Shaping a nanobody against a peptidase inhibitor family I36 protein

This site posed the problem of covering exposed hydrophobic side chains while accommodating the acids and amides beside them, across a helix and neighboring strands. The target was a peptidase inhibitor family I36 protein from Nonomuraea glycinis. All structures and binding outcomes here were computed, not measured.

Target: MRVRRLMATLGSAAMVSAAVLAGASAASADAADLEACQAQKAVCFFANGVEGEPASYPGAPTTCTVLPFTVHTEFNFSTKAIQVYRTTDCTGHALTFPANDFHTFNGFDGRSFKAAS

Starting nanobody: QVQLVESGGGLVQAGGSLTLSCVASGRTSSIFSTGWFRQAPGKEREFVAAILSGYRVTNYADSVKGRFTISRDDAKNTVYLQMNSLKPEETAVYYCAATREVNSPAAPEKYDYWGQGTQVTVSS

The predicted pose of the binder on its target:
Amino acid sequence: MRVRRLMATLGSAAMVSAAVLAGASAASADAADLEACQAQKAVCFFANGVEGEPASYPGAPTTCTVLPFTVHTEFNFSTKAIQVYRTTDCTGHALTFPANDFHTFNGFDGRSFKAAS
Amino acid sequence: QVQLVESGGGLVQAGGSLTLSCVASGRTSSIFSTGWFRQAPGKEREFVAAILSGYRVTNYADSVKGRFTISRDDAKNTVYLQMNSLKPEETAVYYCAATREVNSPAAPEKYDYWGQGTQVTVSS
Repeated sequence: MRVRRLMATLGSAAMVSAAVLAGASAASADAADLEACQAQKAVCFFANGVEGEPASYPGAPTTCTVLPFTVHTEFNFSTKAIQVYRTTDCTGHALTFPANDFHTFNGFDGRSFKAAS
Repeated sequence: QVQLVESGGGLVQAGGSLTLSCVASGRTSSIFSTGWFRQAPGKEREFVAAILSGYRVTNYADSVKGRFTISRDDAKNTVYLQMNSLKPEETAVYYCAATREVNSPAAPEKYDYWGQGTQVTVSS
């Protein structure tokens, strides 16, 4: 009833309106992005933790895809395993993450990825 | 730093329903996700469901999809597991667990905090 009621009635409404000016939940900026990732069955990456805007890939591309920034967090909502590489051309050692997997991989600078077949 | 207490277990007939609760206390703001696991005698602990803090992002084991629903009430620091259409093979101790880090929801070794468990018995 909270956010959805207000969002539905005002076209861009938010359920949390009553206390919103009192500095409610600014730290939840990523919630809508991560929920969209799951709804789209996307592969989503963050630079660090679950902070900022993710790089999102609906359909889990099977061709090598260069990431727009160095990533250290994956949310694989797709039906396919993914491989993340330090290179920009999907060569060398990969971290493999199955479908429906979430991981932070600090110390491994992800620069490209592809879904496994 | 975080304590988890399960409740709501008990005896139920096959096809019946049960709601489990997991109340978190302590430094609950550090929790990334809360999950439910279960362990039948002589078997390994298995993943049931998980929900991410501050999000409506959930994960379910294939064996429970469509029958179990995980939800949360942030005001009460409580996570619920609604279990419908229960089967005798779902007799187990059910554990609530929480992790501080982004981790695979199904990997029990990645959870930092565990409750003591609550017994669910599904009779034929």

Numbering runs sequentially along each chain, with no antibody scheme. Mutations are always in the binder, and target residues are labeled as such.

The first candidate was R56N/V102I. In CDR2, R56 had met target E35 through packing and a backbone hydrogen bond; in CDR3, V102 had rested on target F75, F102 and H103. The pair appeared beneficial to predicted binding and was kept. N56 preserved both interactions, while I102 also reached target G49 and T104. Its extra carbon may have filled spare room, though neither mutation was tested alone.

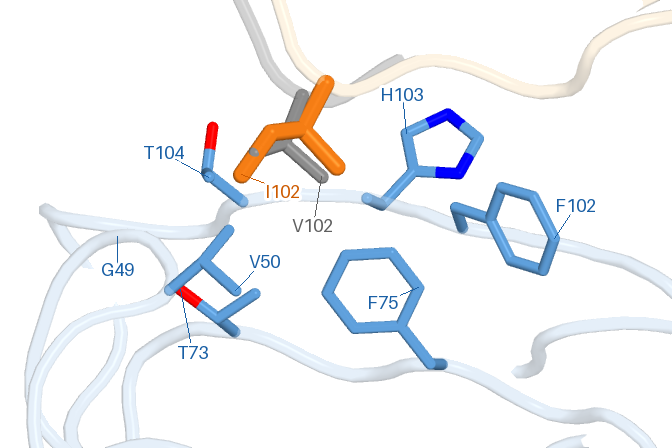
V102I among target G49, F75, F102, H103 and T104, with the old side chain gray, the new one orange and target residues blue. These views use one predicted model apiece and draw its polar contacts as dashes; the description keeps to bonds found in a majority of the models.

Y55G/P105T changed a CDR2 tyrosine lying on target A31, L34 and V50, and a CDR3 proline against target F102. Once it was made, the binder was predicted to grip more loosely than the best design so far. T105 kept its contact, but G55 only grazed the helix, and N56 stopped packing on target E35. Removing the ring probably uncovered a hydrophobic patch.

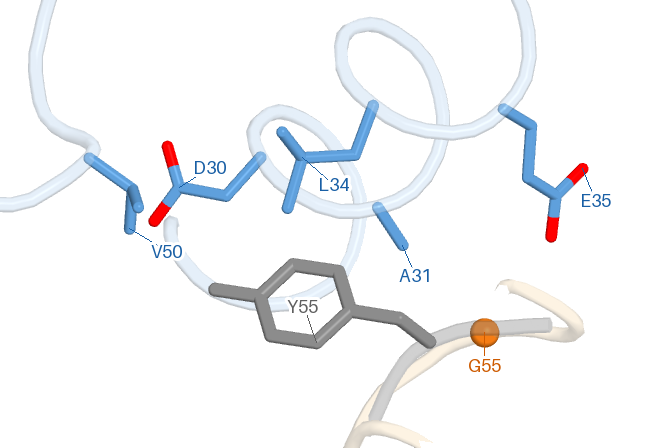
Y55G near target A31, L34, E35 and V50.

I102Y replaced the isoleucine nestled among target G49, F75, F102, H103 and T104. Introduced into the best design so far, it produced a large predicted loss in binding. No reliable pose emerged, suggesting that a space suited to valine or isoleucine could not take a long, rigid phenol.

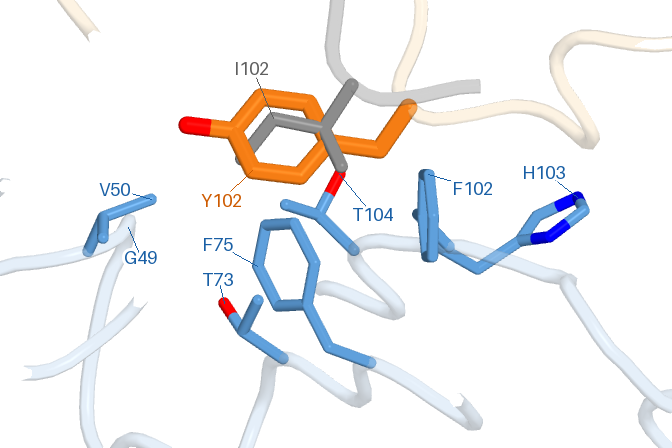
I102Y near target G49, F75, F102, H103 and T104.

S104K altered a CDR3 serine that hydrogen-bonded to target D101 and paired backbone to backbone with target F102. It appeared detrimental to modeled binding. Lysine lost both bonds and simply leaned on target H103. Although its charge complemented the aspartate, it was probably too long to reproduce serine's close geometry.

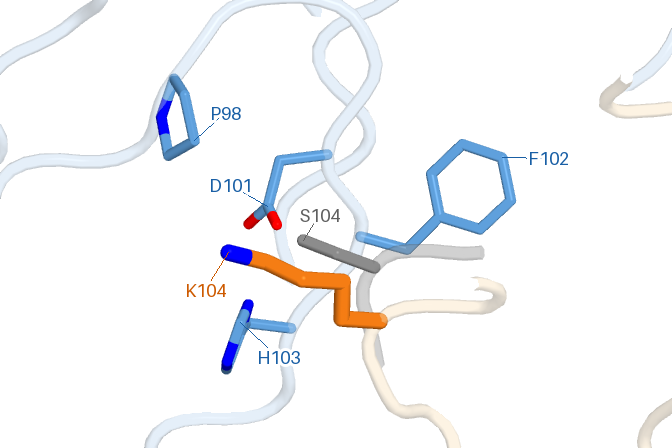
S104K beside target D101, F102 and H103.

N56Y/T58R/N59H changed three CDR2 residues, which had contacted target E35, the amide of target Q38 and target F102, respectively. Once these mutations were made, the binder was expected to hold far more loosely. It had no dependable pose. Three larger side chains may have crowded the loop, but their effects could not be separated.

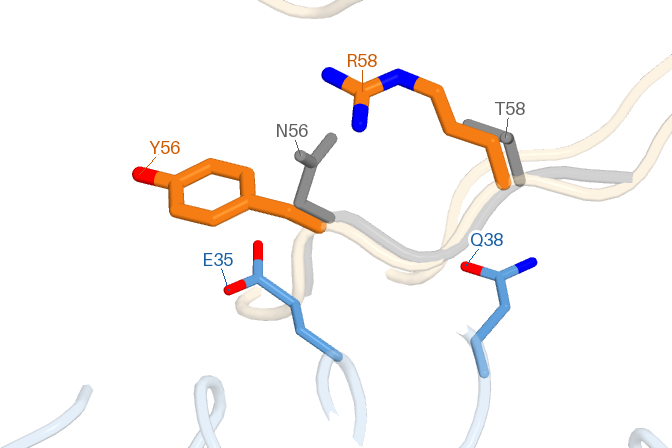
N56Y and T58R near target E35 and Q38.

N56R/I102V/N103Y restored the starting residues facing target E35 and F75, and replaced an asparagine that only brushed target F102 and H103. Introduced together, these produced a large loss in predicted binding, with no trustworthy pose. Since only Y103 distinguished this candidate from the starting design, which had docked, the ring probably fitted poorly there.

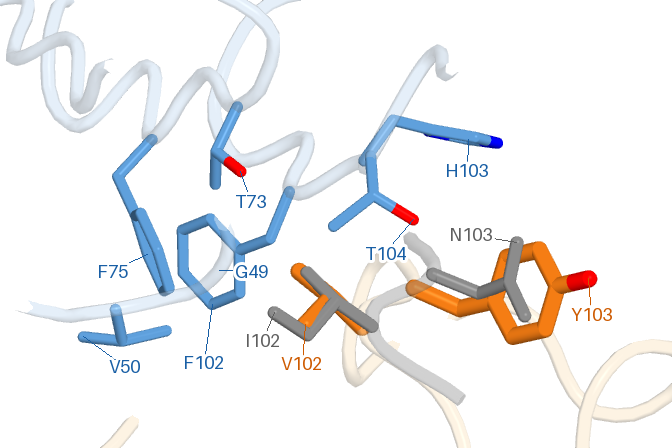
I102V and N103Y near target F75, F102, H103 and T104.

G54A/S104Y changed a CDR2 glycine skimming target A31 and the serine bonded to target D101 and F102. The pair appeared strongly detrimental to computed binding, and the pose became uncertain. As with lysine, bulk at 104 may have disrupted the close pairing, although alanine could also have strained the CDR2 turn.

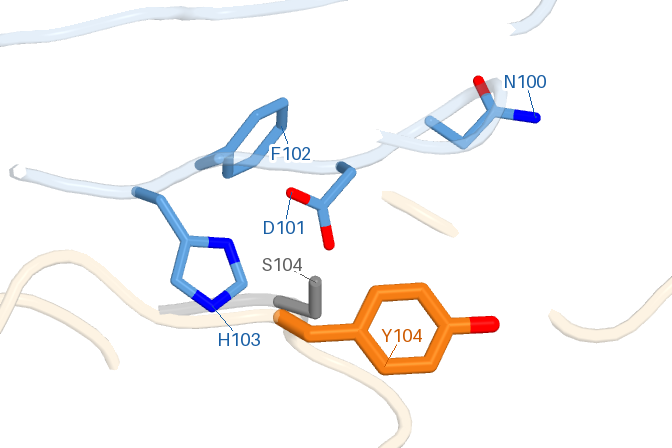
S104Y, laid onto the earlier design's pose, beside target D101, F102 and H103.

L52Y/N103S replaced two lightly engaged residues: L52 in CDR2, close to target L34, F75 and F102, and N103, close to target F102 and H103. Once both were changed, the predicted grip was far looser. No convincing pose remained to explain why, though tyrosine may have been too large for the gap at 52.

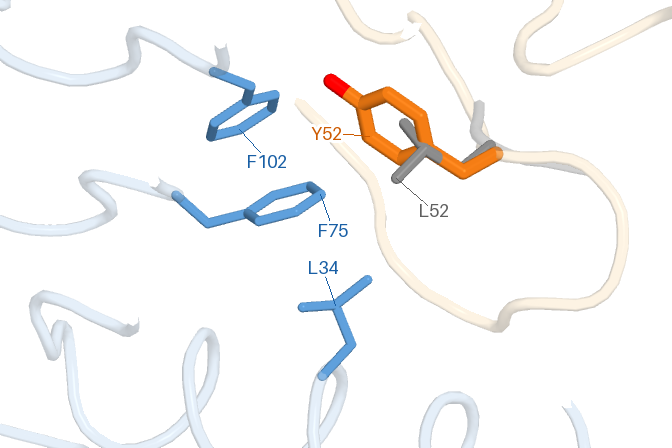
L52Y near target L34, F75 and F102.

N56Y/N59D/N103V replaced asparagines that had bonded to target E35, packed on target F102 and grazed target H103, respectively. Introduced into the best design so far, it produced a large predicted loss and no settled pose. Y56 recurred from an earlier poor candidate, but a carboxylate beside the target's phenylalanine was an equally plausible cause.

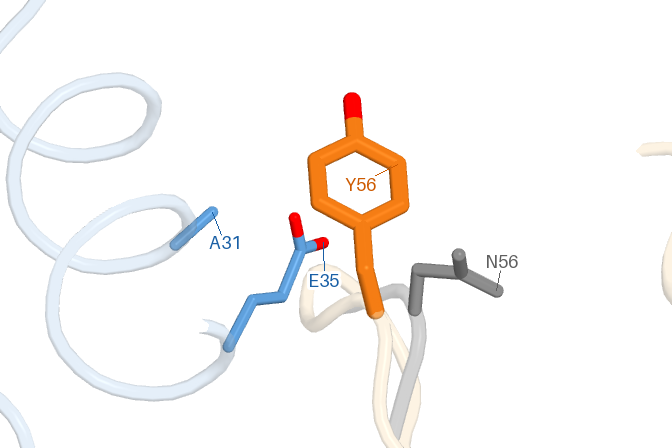
N56Y, laid onto the earlier design's pose, near target A31 and E35.

Next came V57I/N59M/A107S. In CDR2, V57 had sat against target L34, E35, Q38 and F77, and N59 against target F102; A107 had no lasting contact. The combination appeared beneficial to predicted binding and was carried forward. I57 kept the same partners, M59 added target N100, and S107 stayed clear. Binder F32 and L52 now packed on target F102, and I102 reached target T73. More hydrophobic bulk plausibly tightened the fit, though no single mutation could be credited.

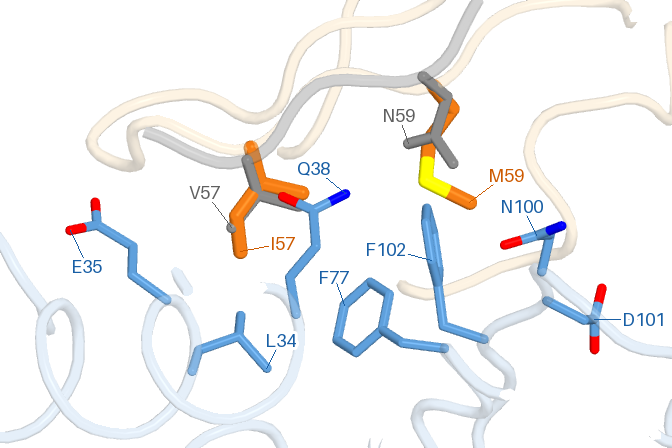
V57I and N59M near target L34, Q38, F77, N100 and F102.

F32K/G54Y/Y55L changed the CDR1 phenylalanine resting on target F75 and F102, the glycine near target A31, and the tyrosine covering target A31, L34 and V50. Once it was made, the modeled grip was far looser. K32 and Y54 found no stable partners, L55 retained only target A31, and binder I102 slipped off target G49 and T73. Losing two well-placed rings probably outweighed the few contacts gained elsewhere.

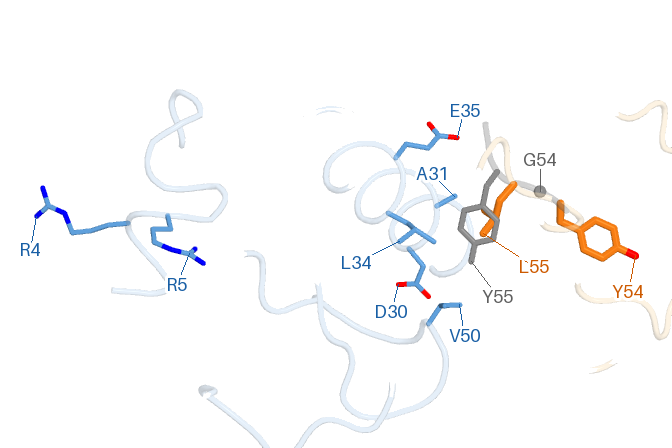
Y55L and G54Y near target A31, L34 and V50.

I31Q/F32E changed a CDR1 isoleucine without steady contacts and the phenylalanine against target F75 and F102. Introduced into the best design so far, it produced a loss in predicted binding. Neither replacement engaged the target, and binder I102 again left target G49 and T73. Glutamate was presumably a poor partner for two aromatic rings.

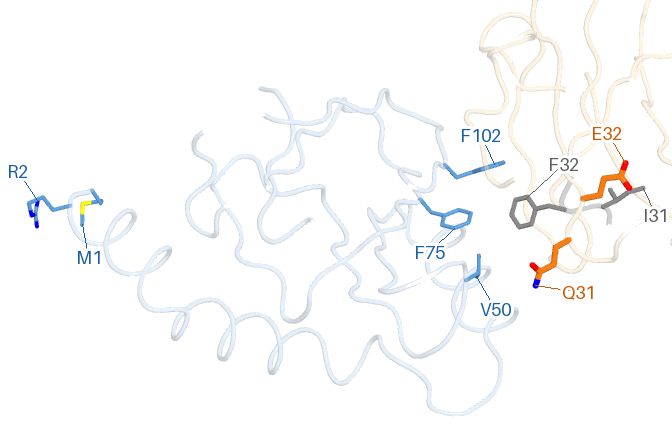
F32E and I31Q near target V50, F75 and F102.

F32V/S53V/T58H altered that phenylalanine again, along with the unengaged S53 and the threonine whose backbone bonded to target Q38. It appeared detrimental to computed binding. H58 preserved the bond, but neither valine made steady contact, and N56 lost its bond to target E35. Position 32 seemed to need reach as well as hydrophobicity, although it was never changed alone.

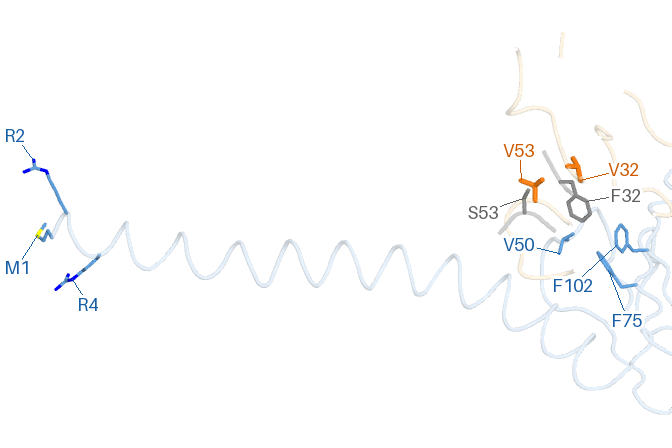
F32V and S53V near target V50, F75 and F102.

N103R replaced the asparagine at the fringe of target F102 and H103. Once it was made, the binder was predicted to grip more tightly, and this became the best design so far. Arginine touched the same residues just as lightly, so the contacts did not explain the gain.

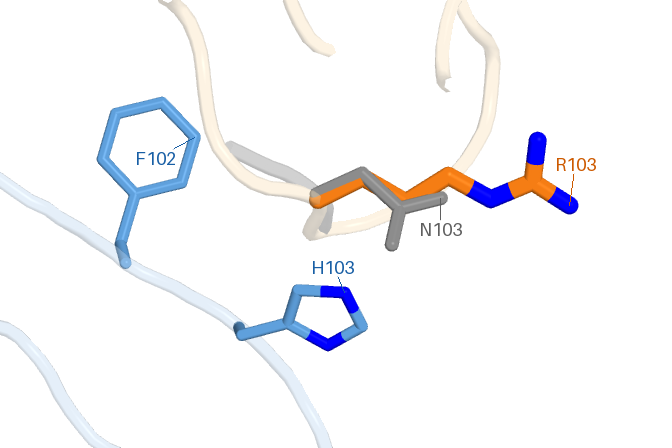
N103R beside target F102 and H103.

L52A/I57V shortened the leucine on target F102 and the isoleucine on target L34, E35, Q38 and F77. Introduced together, these produced a loss in modeled binding. A52 lost contact, V57 retained only target L34 and F77, and N56 let go of target E35. Trimming both side chains probably left CDR2 underpacked.

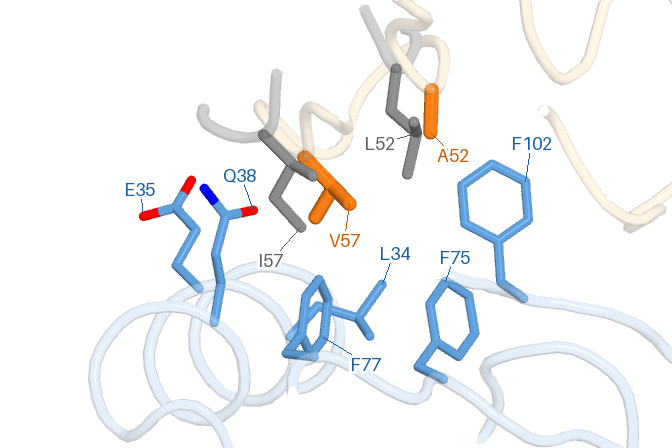
I57V and L52A near target L34, E35, Q38, F77 and F102.

Y55S/T58I/S104E changed the tyrosine over target A31, L34 and V50, the threonine bonded to target Q38, and the serine bonded to target D101 and F102. It appeared strongly detrimental to predicted binding. S55 and I58 disengaged, while E104 only packed on target H103, perhaps repelled by target D101. Both loops had probably lost anchors at once.

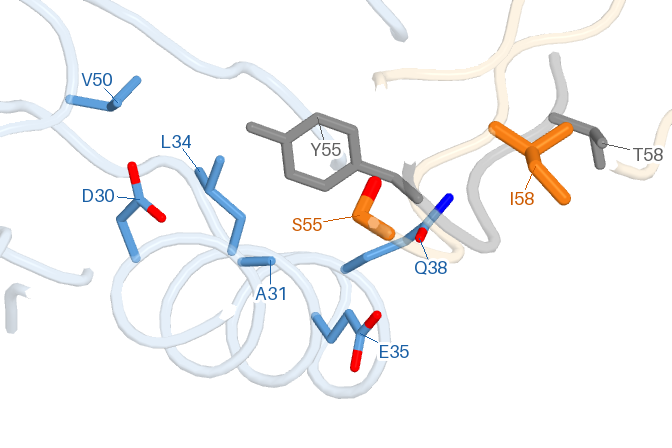
Y55S and T58I near target A31, L34, Q38 and V50.

L52P/T58R replaced the leucine against target F102 and the threonine bonded through its backbone to target Q38. Once it was made, the binder was expected to grip more tightly, and both mutations were kept. Both contacts survived. Y55 gained target D30 and I57 gained target F75, while binder F32 left target F75 and contacts with target E35 thinned. Proline may have stiffened CDR2 favorably, but its effect was not isolated. R58 was evidently acceptable here, despite its earlier poor showing alongside Y56 and H59.

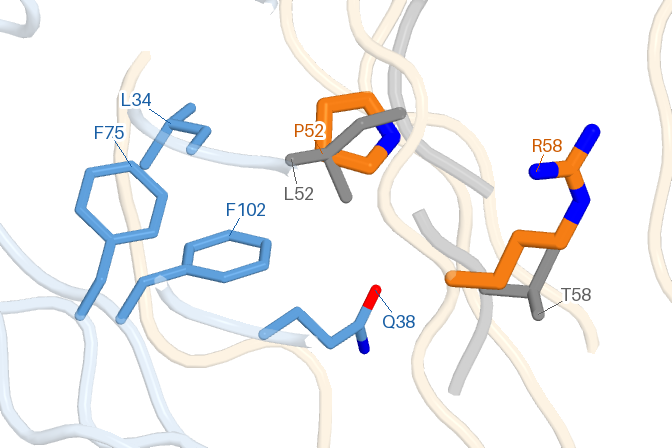
L52P and T58R near target L34, Q38, F75 and F102.

The best design overall carried L52P/R56N/V57I/T58R/N59M/V102I/N103R/A107S. It was predicted to bind far better than the starting nanobody, with a confidently modeled interface.

Final nanobody: QVQLVESGGGLVQAGGSLTLSCVASGRTSSIFSTGWFRQAPGKEREFVAAIPSGYNIRMYADSVKGRFTISRDDAKNTVYLQMNSLKPEETAVYYCAATREIRSPASPEKYDYWGQGTQVTVSS

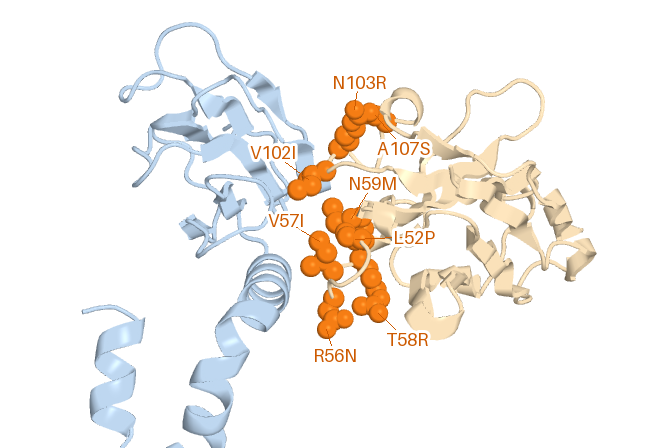
The final complex, with the target pale blue, the binder pale orange and side chains that differ from the start as orange spheres.

The predictions favored fitted hydrophobic cover for target L34, F75, F77 and F102. On the helix side, that meant tyrosine at binder 55, isoleucine at 57 and a backbone bond from 58 to target Q38, which threonine, histidine and arginine all supported. Around target F102, they favored phenylalanine at 32, compact proline at 52, flexible methionine at 59 and proline at 105. CDR3 did best with isoleucine at 102, which in the final model also made backbone hydrogen bonds with target T104, arginine at 103, and a small serine at 104 bonding to target D101 and F102.

The clearest things to avoid, because they were predicted to weaken binding on their own, were tyrosine at binder 102 and lysine at 104. Combined mutations also argued, less directly, against removing the rings at 32 and 55, shrinking 52 and 57 together, placing tyrosine at 52, 56 or 103, and putting other long or bulky side chains at 104.